The target was a DUF5615 family PIN-like protein from Rubrivirga.

Target sequence: MRLLADENVSLLSILLLRDRGLDVVSVLETHPGLDDPDVIRLARRLGRALITFDSDIGERIFKDGDPPPPSVIYLRFIQSDAEETARVVLQLLALDGVRVGESYVTYRNGRVRHQPLPPSTAPE

Starting binder sequence: GKRYFKITERVLRKFKRLYEVEMEVLSEEELPDGSILIYAKLRIRLPYGRIHEMYVKVEKERRRQ

The two are predicted to dock like this:
């Protein structure tokens, strides 16, 4: 499973995910300061599911038409425990929607919602 | 208002092996069960000379002390 973690995802949580054998690239480590359109473009270019706490990612994909990455994992909670964040990501990765790609997955208050990502209108 | 990320001592040790980290202990709090919470600031060296700072609350495991 190949992932891109947005800049606001704690390095501590990323360590725990990597410790479980996941291939996670951190925007904080590799491309600090990327804005939302460039983060979305990077995730798409690398073929990585994007993990984010930022609601603006969804707005750019669904409202503004930014070409989506293979999947988005939107975490809607306050990040305060690295183990909790990692556990939630692992739980979501077990869902078919994230595994088969092209899904926008939202986690909030123990509930999971899936939305199909729009088809890309841009080549590549 | 600093936001402290909760971690265990075990996770912190793993983190220190993978990253170049300086840790500044800010305070300690003894809990009623005798365990210790350490409040600290981490300074993590990232590529190209960047320093990332974060605040952590470290739960020490008290099994042997």
């Amino acid at each position: 499973m190949r992932l891109l973690a947005d800049e606001n995802v704690s390095l501590l949580s990323i360590l725990l995910l990597r410790d479980r054998g996941l291939d996670v690239v951190s925007v904080l480590e590799t491309h600090p300061g990327l804005d939302d359109p460039d983060v979305i473009r990077l995730a798409r270019r690398l073929g990585r599911a994007l993990i984010t706490f930022d609601s603006d990612i969804g707005e750019r994909i669904f409202k503004d038409g930014d070409p989506p990455p293979p999947s988005v994992i939107y975490l809607r909670f306050i990040q305060s425990d690295a183990e909790e964040t990692a556990r939630v990501v692992l739980q979501l990765l077990a869902l078919d929607g994230v595994r088969v790609g092209e899904s926008y997955v939202t986690y909030r208050n123990g509930r999971v919602r899936h939305q199909p990502l729009p088809p890309s209108t841009a080549p590549e | 208002g600093k936001r402290y990320f909760k971690i265990t001592e075990r996770v912190l040790r793993k983190f220190k092996r993978l990253y170049e980290v300086e840790m500044e202990v800010l305070s300690e709090e003894e809990l009623p069960d005798g365990s210790i919470l350490i409040y600290a600031k981490l300074r993590i060296r990232l590529p190209y000379g960047r320093i990332h700072e974060m605040y952590v609350k470290v739960e020490k495991e008290r099994r042997r002390q």

All structures and binding changes described here were predicted by computer, not measured in the lab.

The first variant, F15L, changed a phenylalanine in the binder's first helix that packed against the target's Leu11, Leu12 and Leu15. The interface after F15L was predicted to be less stable. The new leucine reached target Leu12 and Leu15 but not Leu11. Nearby, binder Tyr19 stopped packing against target Glu29 and settled against target Leu15, while binder Lys14 gained packing with target Asp19. Leucine probably covered this hydrophobic patch less fully than the broad ring.

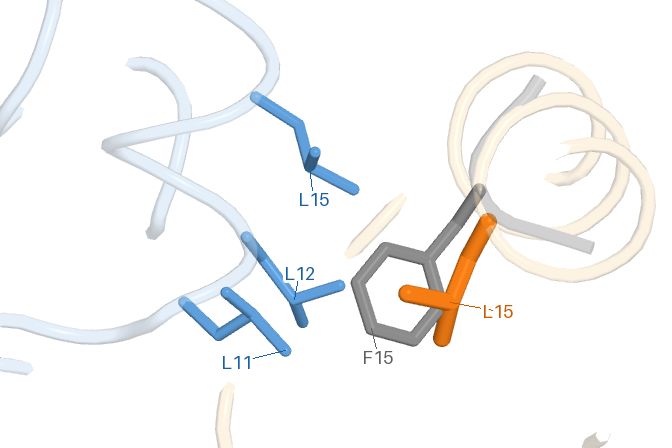
F15L beside target Leu11, Leu12 and Leu15, with the old side chain in gray, the new one in orange and target residues in blue. Here and below, any dashes link polar atoms that lie close in one sampled model; the text follows the consensus of the predictions, so the two can differ.

Y19F removed the hydroxyl from a binder loop tyrosine that hydrogen-bonded to target Glu29 and packed against it. Given Y19F, the binder was expected to bind worse. No reliable pose emerged, so the new contacts were unknown. Since the ring remained, the likeliest cause was the loss of the hydroxyl, a good donor for a carboxylate.

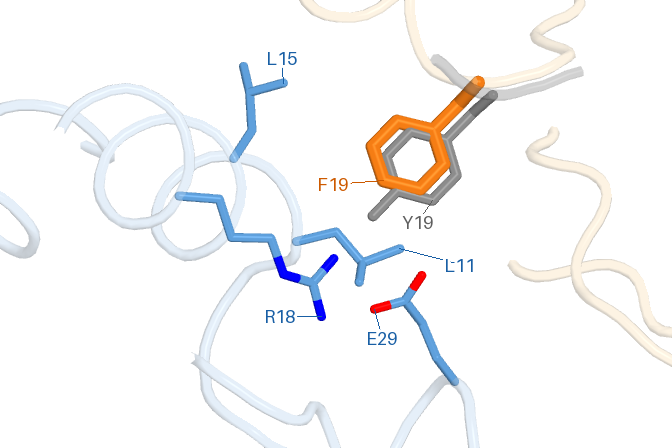
Y19F with target Leu11, Leu15, Arg18 and Glu29.

R3L replaced an arginine near the binder's N-terminus that lay against target Ile78. In this variant, the modelled association was about as strong as in the parent sequence, the best design so far. Leucine also rested on Ile78, suggesting that this contact did not need a positive charge.

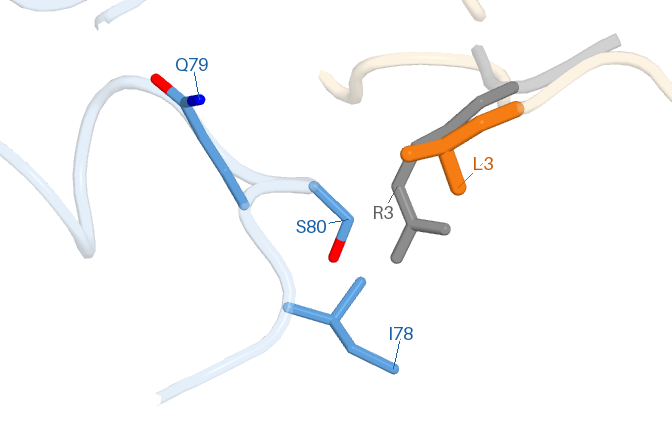
R3L with target Ile78, Gln79 and Ser80.

K57V altered a lysine in the binder's fourth strand that had no persistent contact with the target. Relative to the parent sequence, predicted binding was about the same. Valine suits β-strands, but it made no lasting contact either, so it presumably had little to offer the interface.

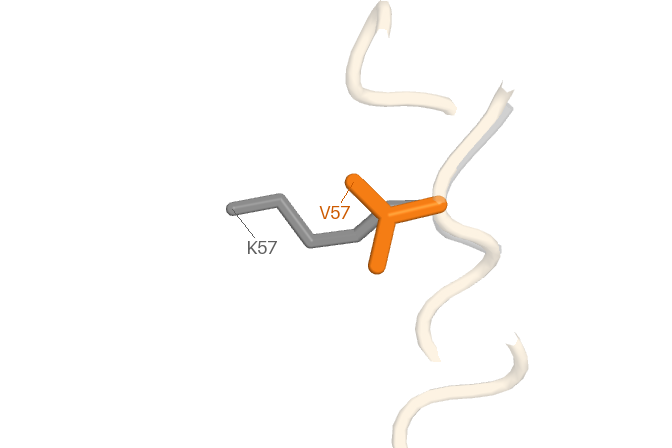
K57V, with no target residue near enough to be drawn.

R3Q put a neutral, polar side chain in place of the binder arginine that packed on target Ile78. The mutant's computed binding was essentially preserved. Glutamine only grazed target Gln79 and Ser80 and no longer packed on Ile78. Taken with R3L, this suggested that the Ile78 contact contributed little.

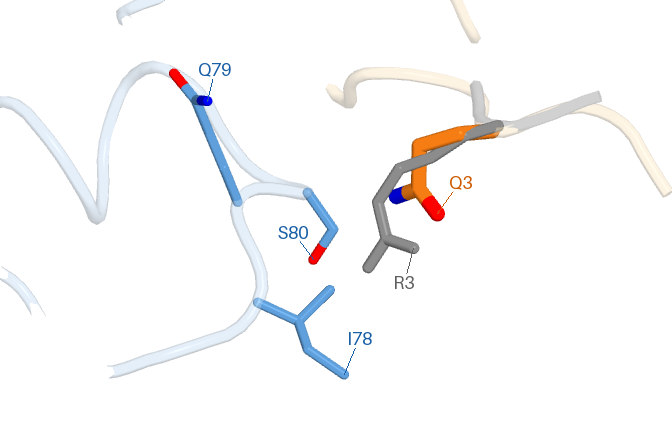
R3Q with target Ile78, Gln79 and Ser80.

L18W enlarged a leucine in the binder's first helix that touched target Leu15. The interface after L18W was predicted to be about as stable as before. Tryptophan leaned on the same leucine, and elsewhere binder Thr8 gained a hydrogen bond to target Glu83. The larger ring found no new partner, which may explain why its extra surface brought no clear benefit.

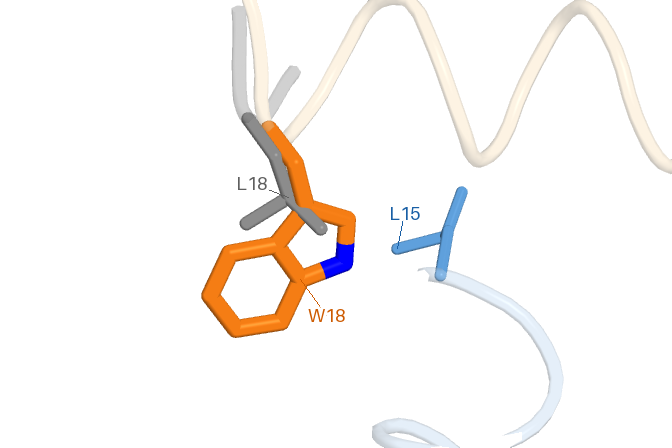
L18W with target Leu15.

H52W exchanged a histidine in the binder's fourth strand, which packed against target Leu28, for tryptophan. With this substitution, the binder was expected to bind less well. The complex could not be modelled with confidence. One possibility was that the site needed something of histidine's compact shape or polarity, which the bulky indole could not supply.

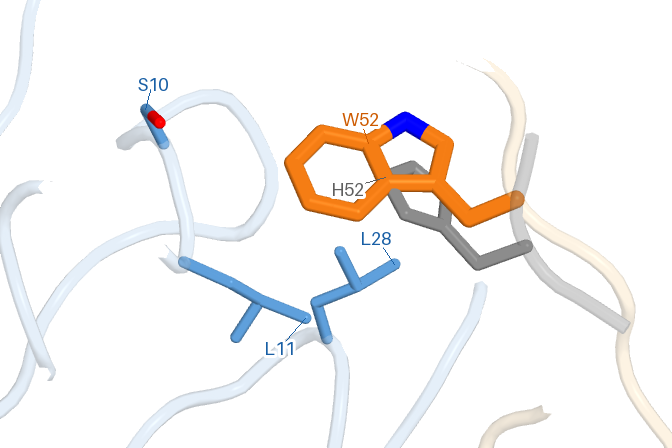
H52W with target Ser10, Leu11 and Leu28.

R50H changed an arginine on the same binder strand that hydrogen-bonded to the backbone of target Leu28 and Glu29 and packed on Pro32. In the R50H variant, predicted binding was about as strong as in the parent sequence. Histidine kept the Pro32 contact but not the hydrogen bonds. Those bonds were apparently dispensable, perhaps because water can satisfy exposed backbone groups about as well.

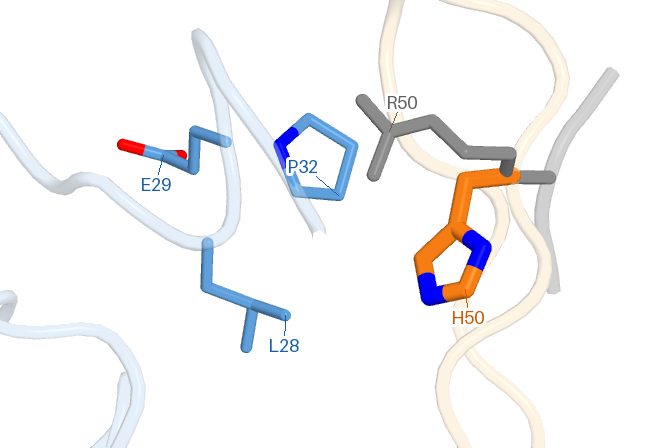
R50H with target Leu28, Glu29 and Pro32.

H52L placed an aliphatic side chain where the binder's histidine met target Leu28. Relative to the parent sequence, it was predicted to bind worse, and it yielded no dependable pose. Leucine is close to histidine in size, so excess bulk alone could not explain both this result and H52W. The imidazole's shape or polarity probably mattered.

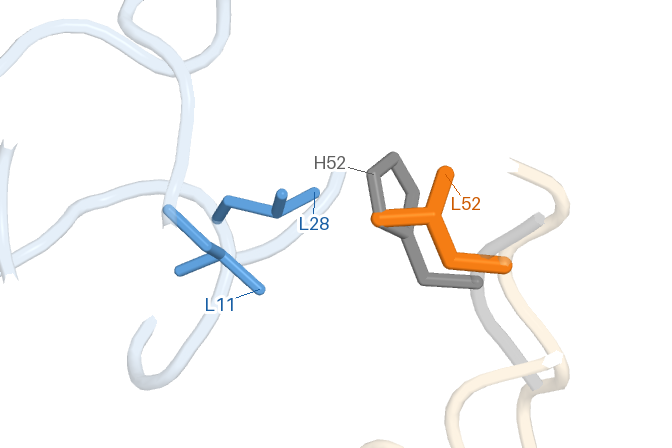
H52L with target Leu11 and Leu28.

L46Q made a polar residue of the leucine in the binder's third strand that also packed against target Leu28. The mutant's modelled binding was diminished, and its placement on the target was uncertain. Glutamine's amide is costly to remove from water without a hydrogen-bonding partner, so it was probably a poor replacement in a leucine-to-leucine contact.

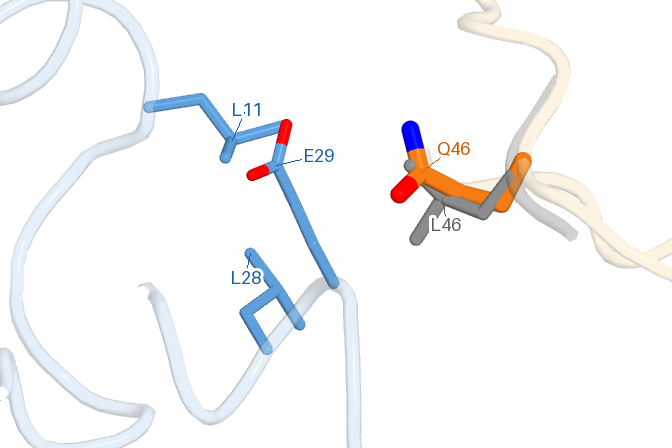
L46Q with target Leu11, Leu28 and Glu29.

K14L replaced the lysine in the binder's first helix that formed a salt bridge with target Asp19. The predicted interface was about as stable as before. Leucine gave up the ion pair and packed against target Leu15 and Asp19. Either the new packing offset the loss, or the salt bridge had been worth little, as is common at protein surfaces.

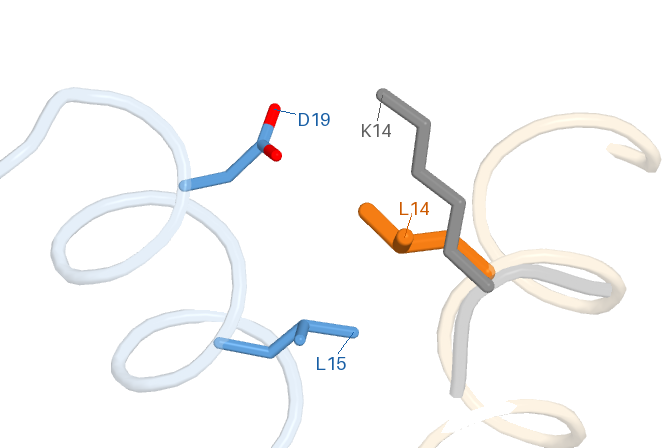
K14L with target Leu15 and Asp19.

V11K introduced a long, charged side chain at a valine in the same binder helix that packed on target Leu16. Given V11K, the binder was expected to bind worse. The prediction offered no trustworthy arrangement of the two proteins. Lysine may have been too long for the space, or its charge unwelcome beside the target's leucines.

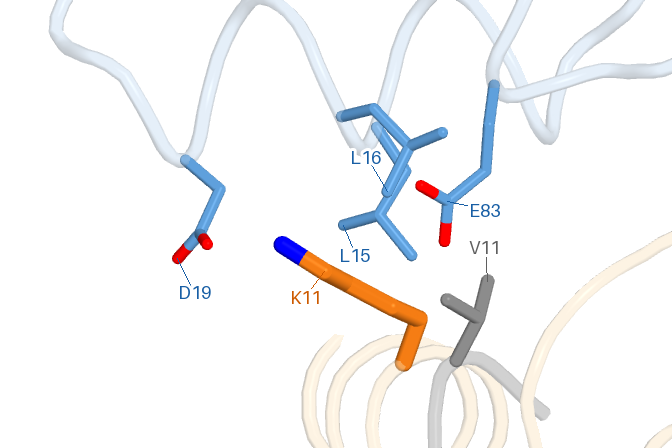
V11K with target Leu15, Leu16, Asp19 and Glu83.

Y4W changed a binder loop tyrosine that only brushed target Ser80. In this variant, computed binding was about as strong as in the parent sequence. Tryptophan's contact with Ser80 was just as faint, so the side chain probably lay too far out for ring size to matter.

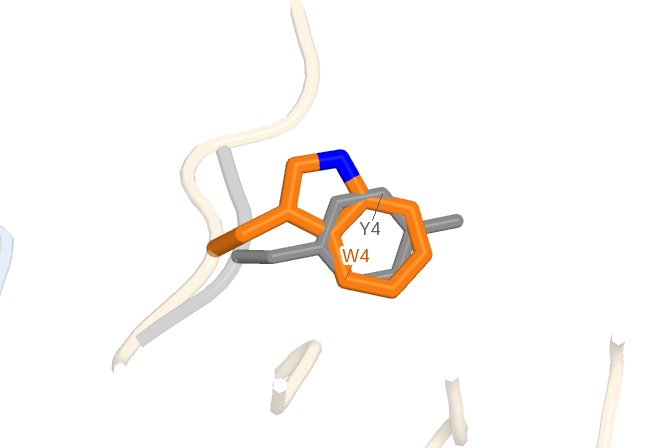
Y4W, with no target residue close enough to appear.

F15Q substituted glutamine for the binder phenylalanine that sat on target Leu11, Leu12 and Leu15. Relative to the parent sequence, it was predicted to bind far worse, and no credible pose was found. Leucine here had given up the ring but stayed hydrophobic, whereas glutamine gave up both. The steeper drop suggested that this patch needed a large nonpolar partner.

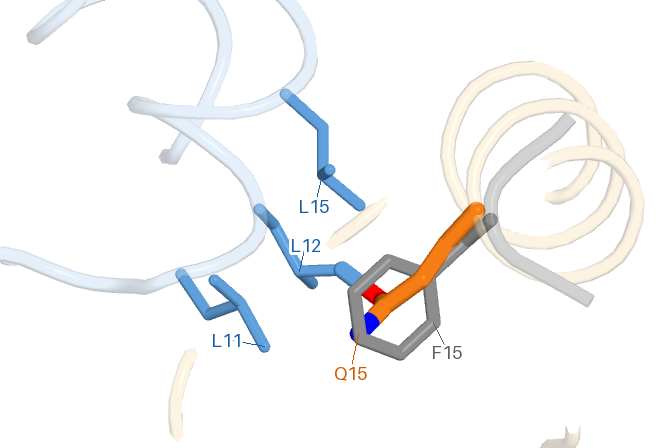
F15Q with target Leu11, Leu12 and Leu15.

K16L changed the neighboring binder lysine, which made no steady contact with the target. The mutant's predicted binding was largely preserved. Leucine did not engage the target either. Consecutive helical residues point about a hundred degrees apart, so this one probably faced away from the surface that binder Phe15 covered.

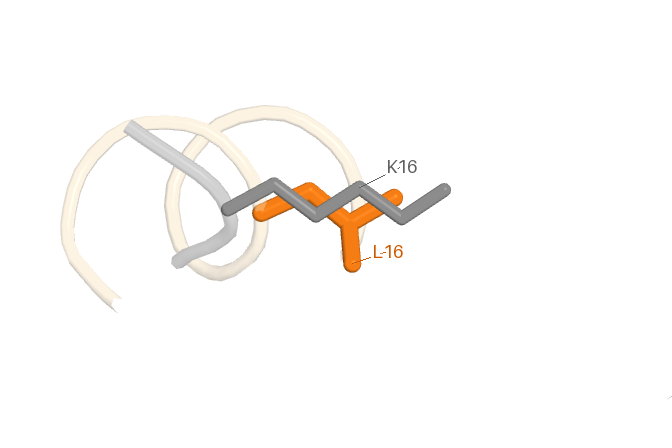
K16L, with no target residue within drawing range.

M54Q replaced a methionine in the binder's fourth strand that packed against target Leu12. The interface after M54Q was predicted to be far more stable, and this variant became the parent sequence. Glutamine made only glancing contact with target Ser10 and Leu12, which did not explain so large a gain. A polar side chain may have been more comfortable beside the serine, or methionine's departure may have let neighboring residues settle better.

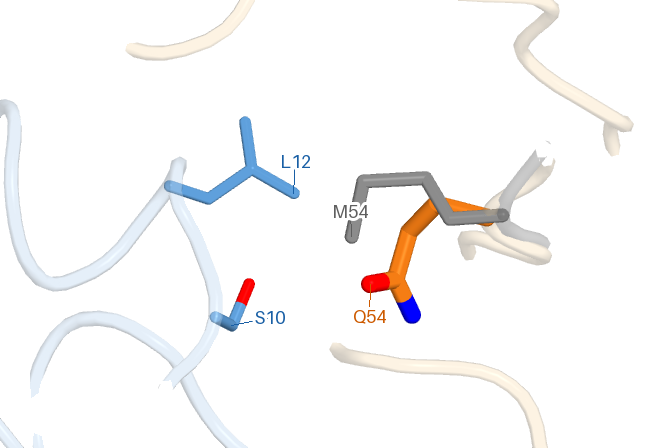
M54Q with target Ser10 and Leu12.

H52F, made on the M54Q background, put phenylalanine in place of the binder histidine that packed on target Leu28. With this substitution, the binder was expected to bind far worse. Yet phenylalanine kept the Leu28 contact and added target Leu11, while binder Val11 regained packing on target Leu16, so the contacts did not account for the loss. Tryptophan, leucine and phenylalanine are all more hydrophobic than histidine, which pointed to a need for its small, polar ring.

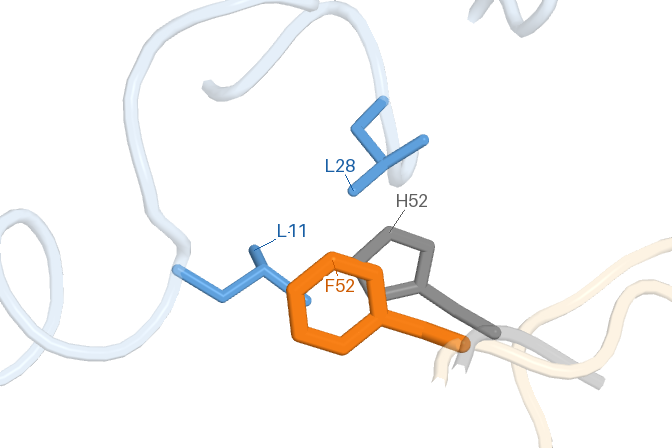
H52F with target Leu11 and Leu28.

F5L shrank a phenylalanine in the binder's first strand that, in the M54Q parent sequence, packed against target Ser10, Leu12, Gln79, Ser80, Asp81 and Ala82. In the F5L variant, modelled binding was far stronger, and the substitution was kept. Leucine lost Ser10 but retained the other partners. With no new contact to credit, the reason was uncertain. The smaller side chain may have fitted better between Leu12 and the target loop, easing the adjacent backbone pairing of binder Lys6 with target Ser80 and Ala82.

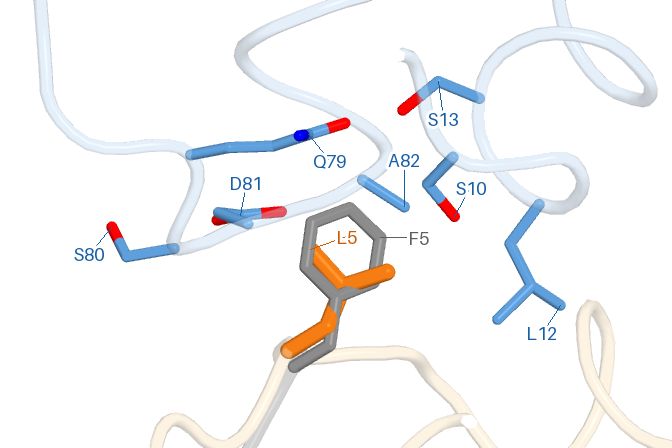
F5L with target Ser10, Leu12, Ser13, Gln79, Ser80, Asp81 and Ala82.

The best design overall was F5L/M54Q, which had a confidently modelled interface and was predicted to bind far better than the starting binder.

Final binder sequence: GKRYLKITERVLRKFKRLYEVEMEVLSEEELPDGSILIYAKLRIRLPYGRIHEQYVKVEKERRRQ

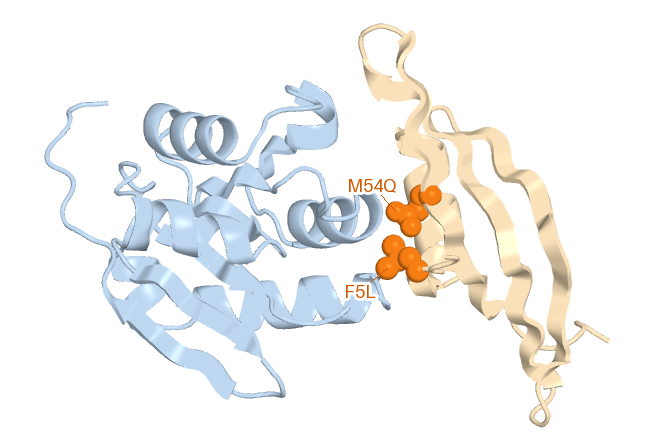
The final complex, with the target in pale blue, the binder in pale orange and the F5L/M54Q side chains as orange spheres.

Taken together, the predictions favored a binder that covered the target's helical leucines with well-fitted nonpolar side chains. Binder position 15 did best with a large aromatic ring over target Leu11, Leu12 and Leu15, with binder Ile7 and Leu18 packing alongside. Against target Leu28, the preferred pair was a hydrophobic leucine at binder position 46 and histidine at 52. Binder position 19 favored tyrosine, whose hydroxyl hydrogen-bonded to target Glu29 and, in the final design, Arg18.

Along the target stretch from Gln79 to Ala82, leucine was favored over phenylalanine at binder position 5, though this was tested only with glutamine at 54, itself much preferred to methionine. Binder Lys6 supplied backbone hydrogen bonds and a salt bridge to target Asp81, but was never varied.

The predictions argued against shrinking binder Phe15 or making it polar, removing the Tyr19 hydroxyl, putting glutamine at 46 or lysine at 11, and replacing His52 with a more hydrophobic residue. Binder positions 3, 4, 14, 16, 18, 50 and 57 tolerated the substitutions tried without clear gain. Extra bulk or extra contacts were no guarantee of better predicted binding, and the favored design appeared to owe more to the fit of each side chain.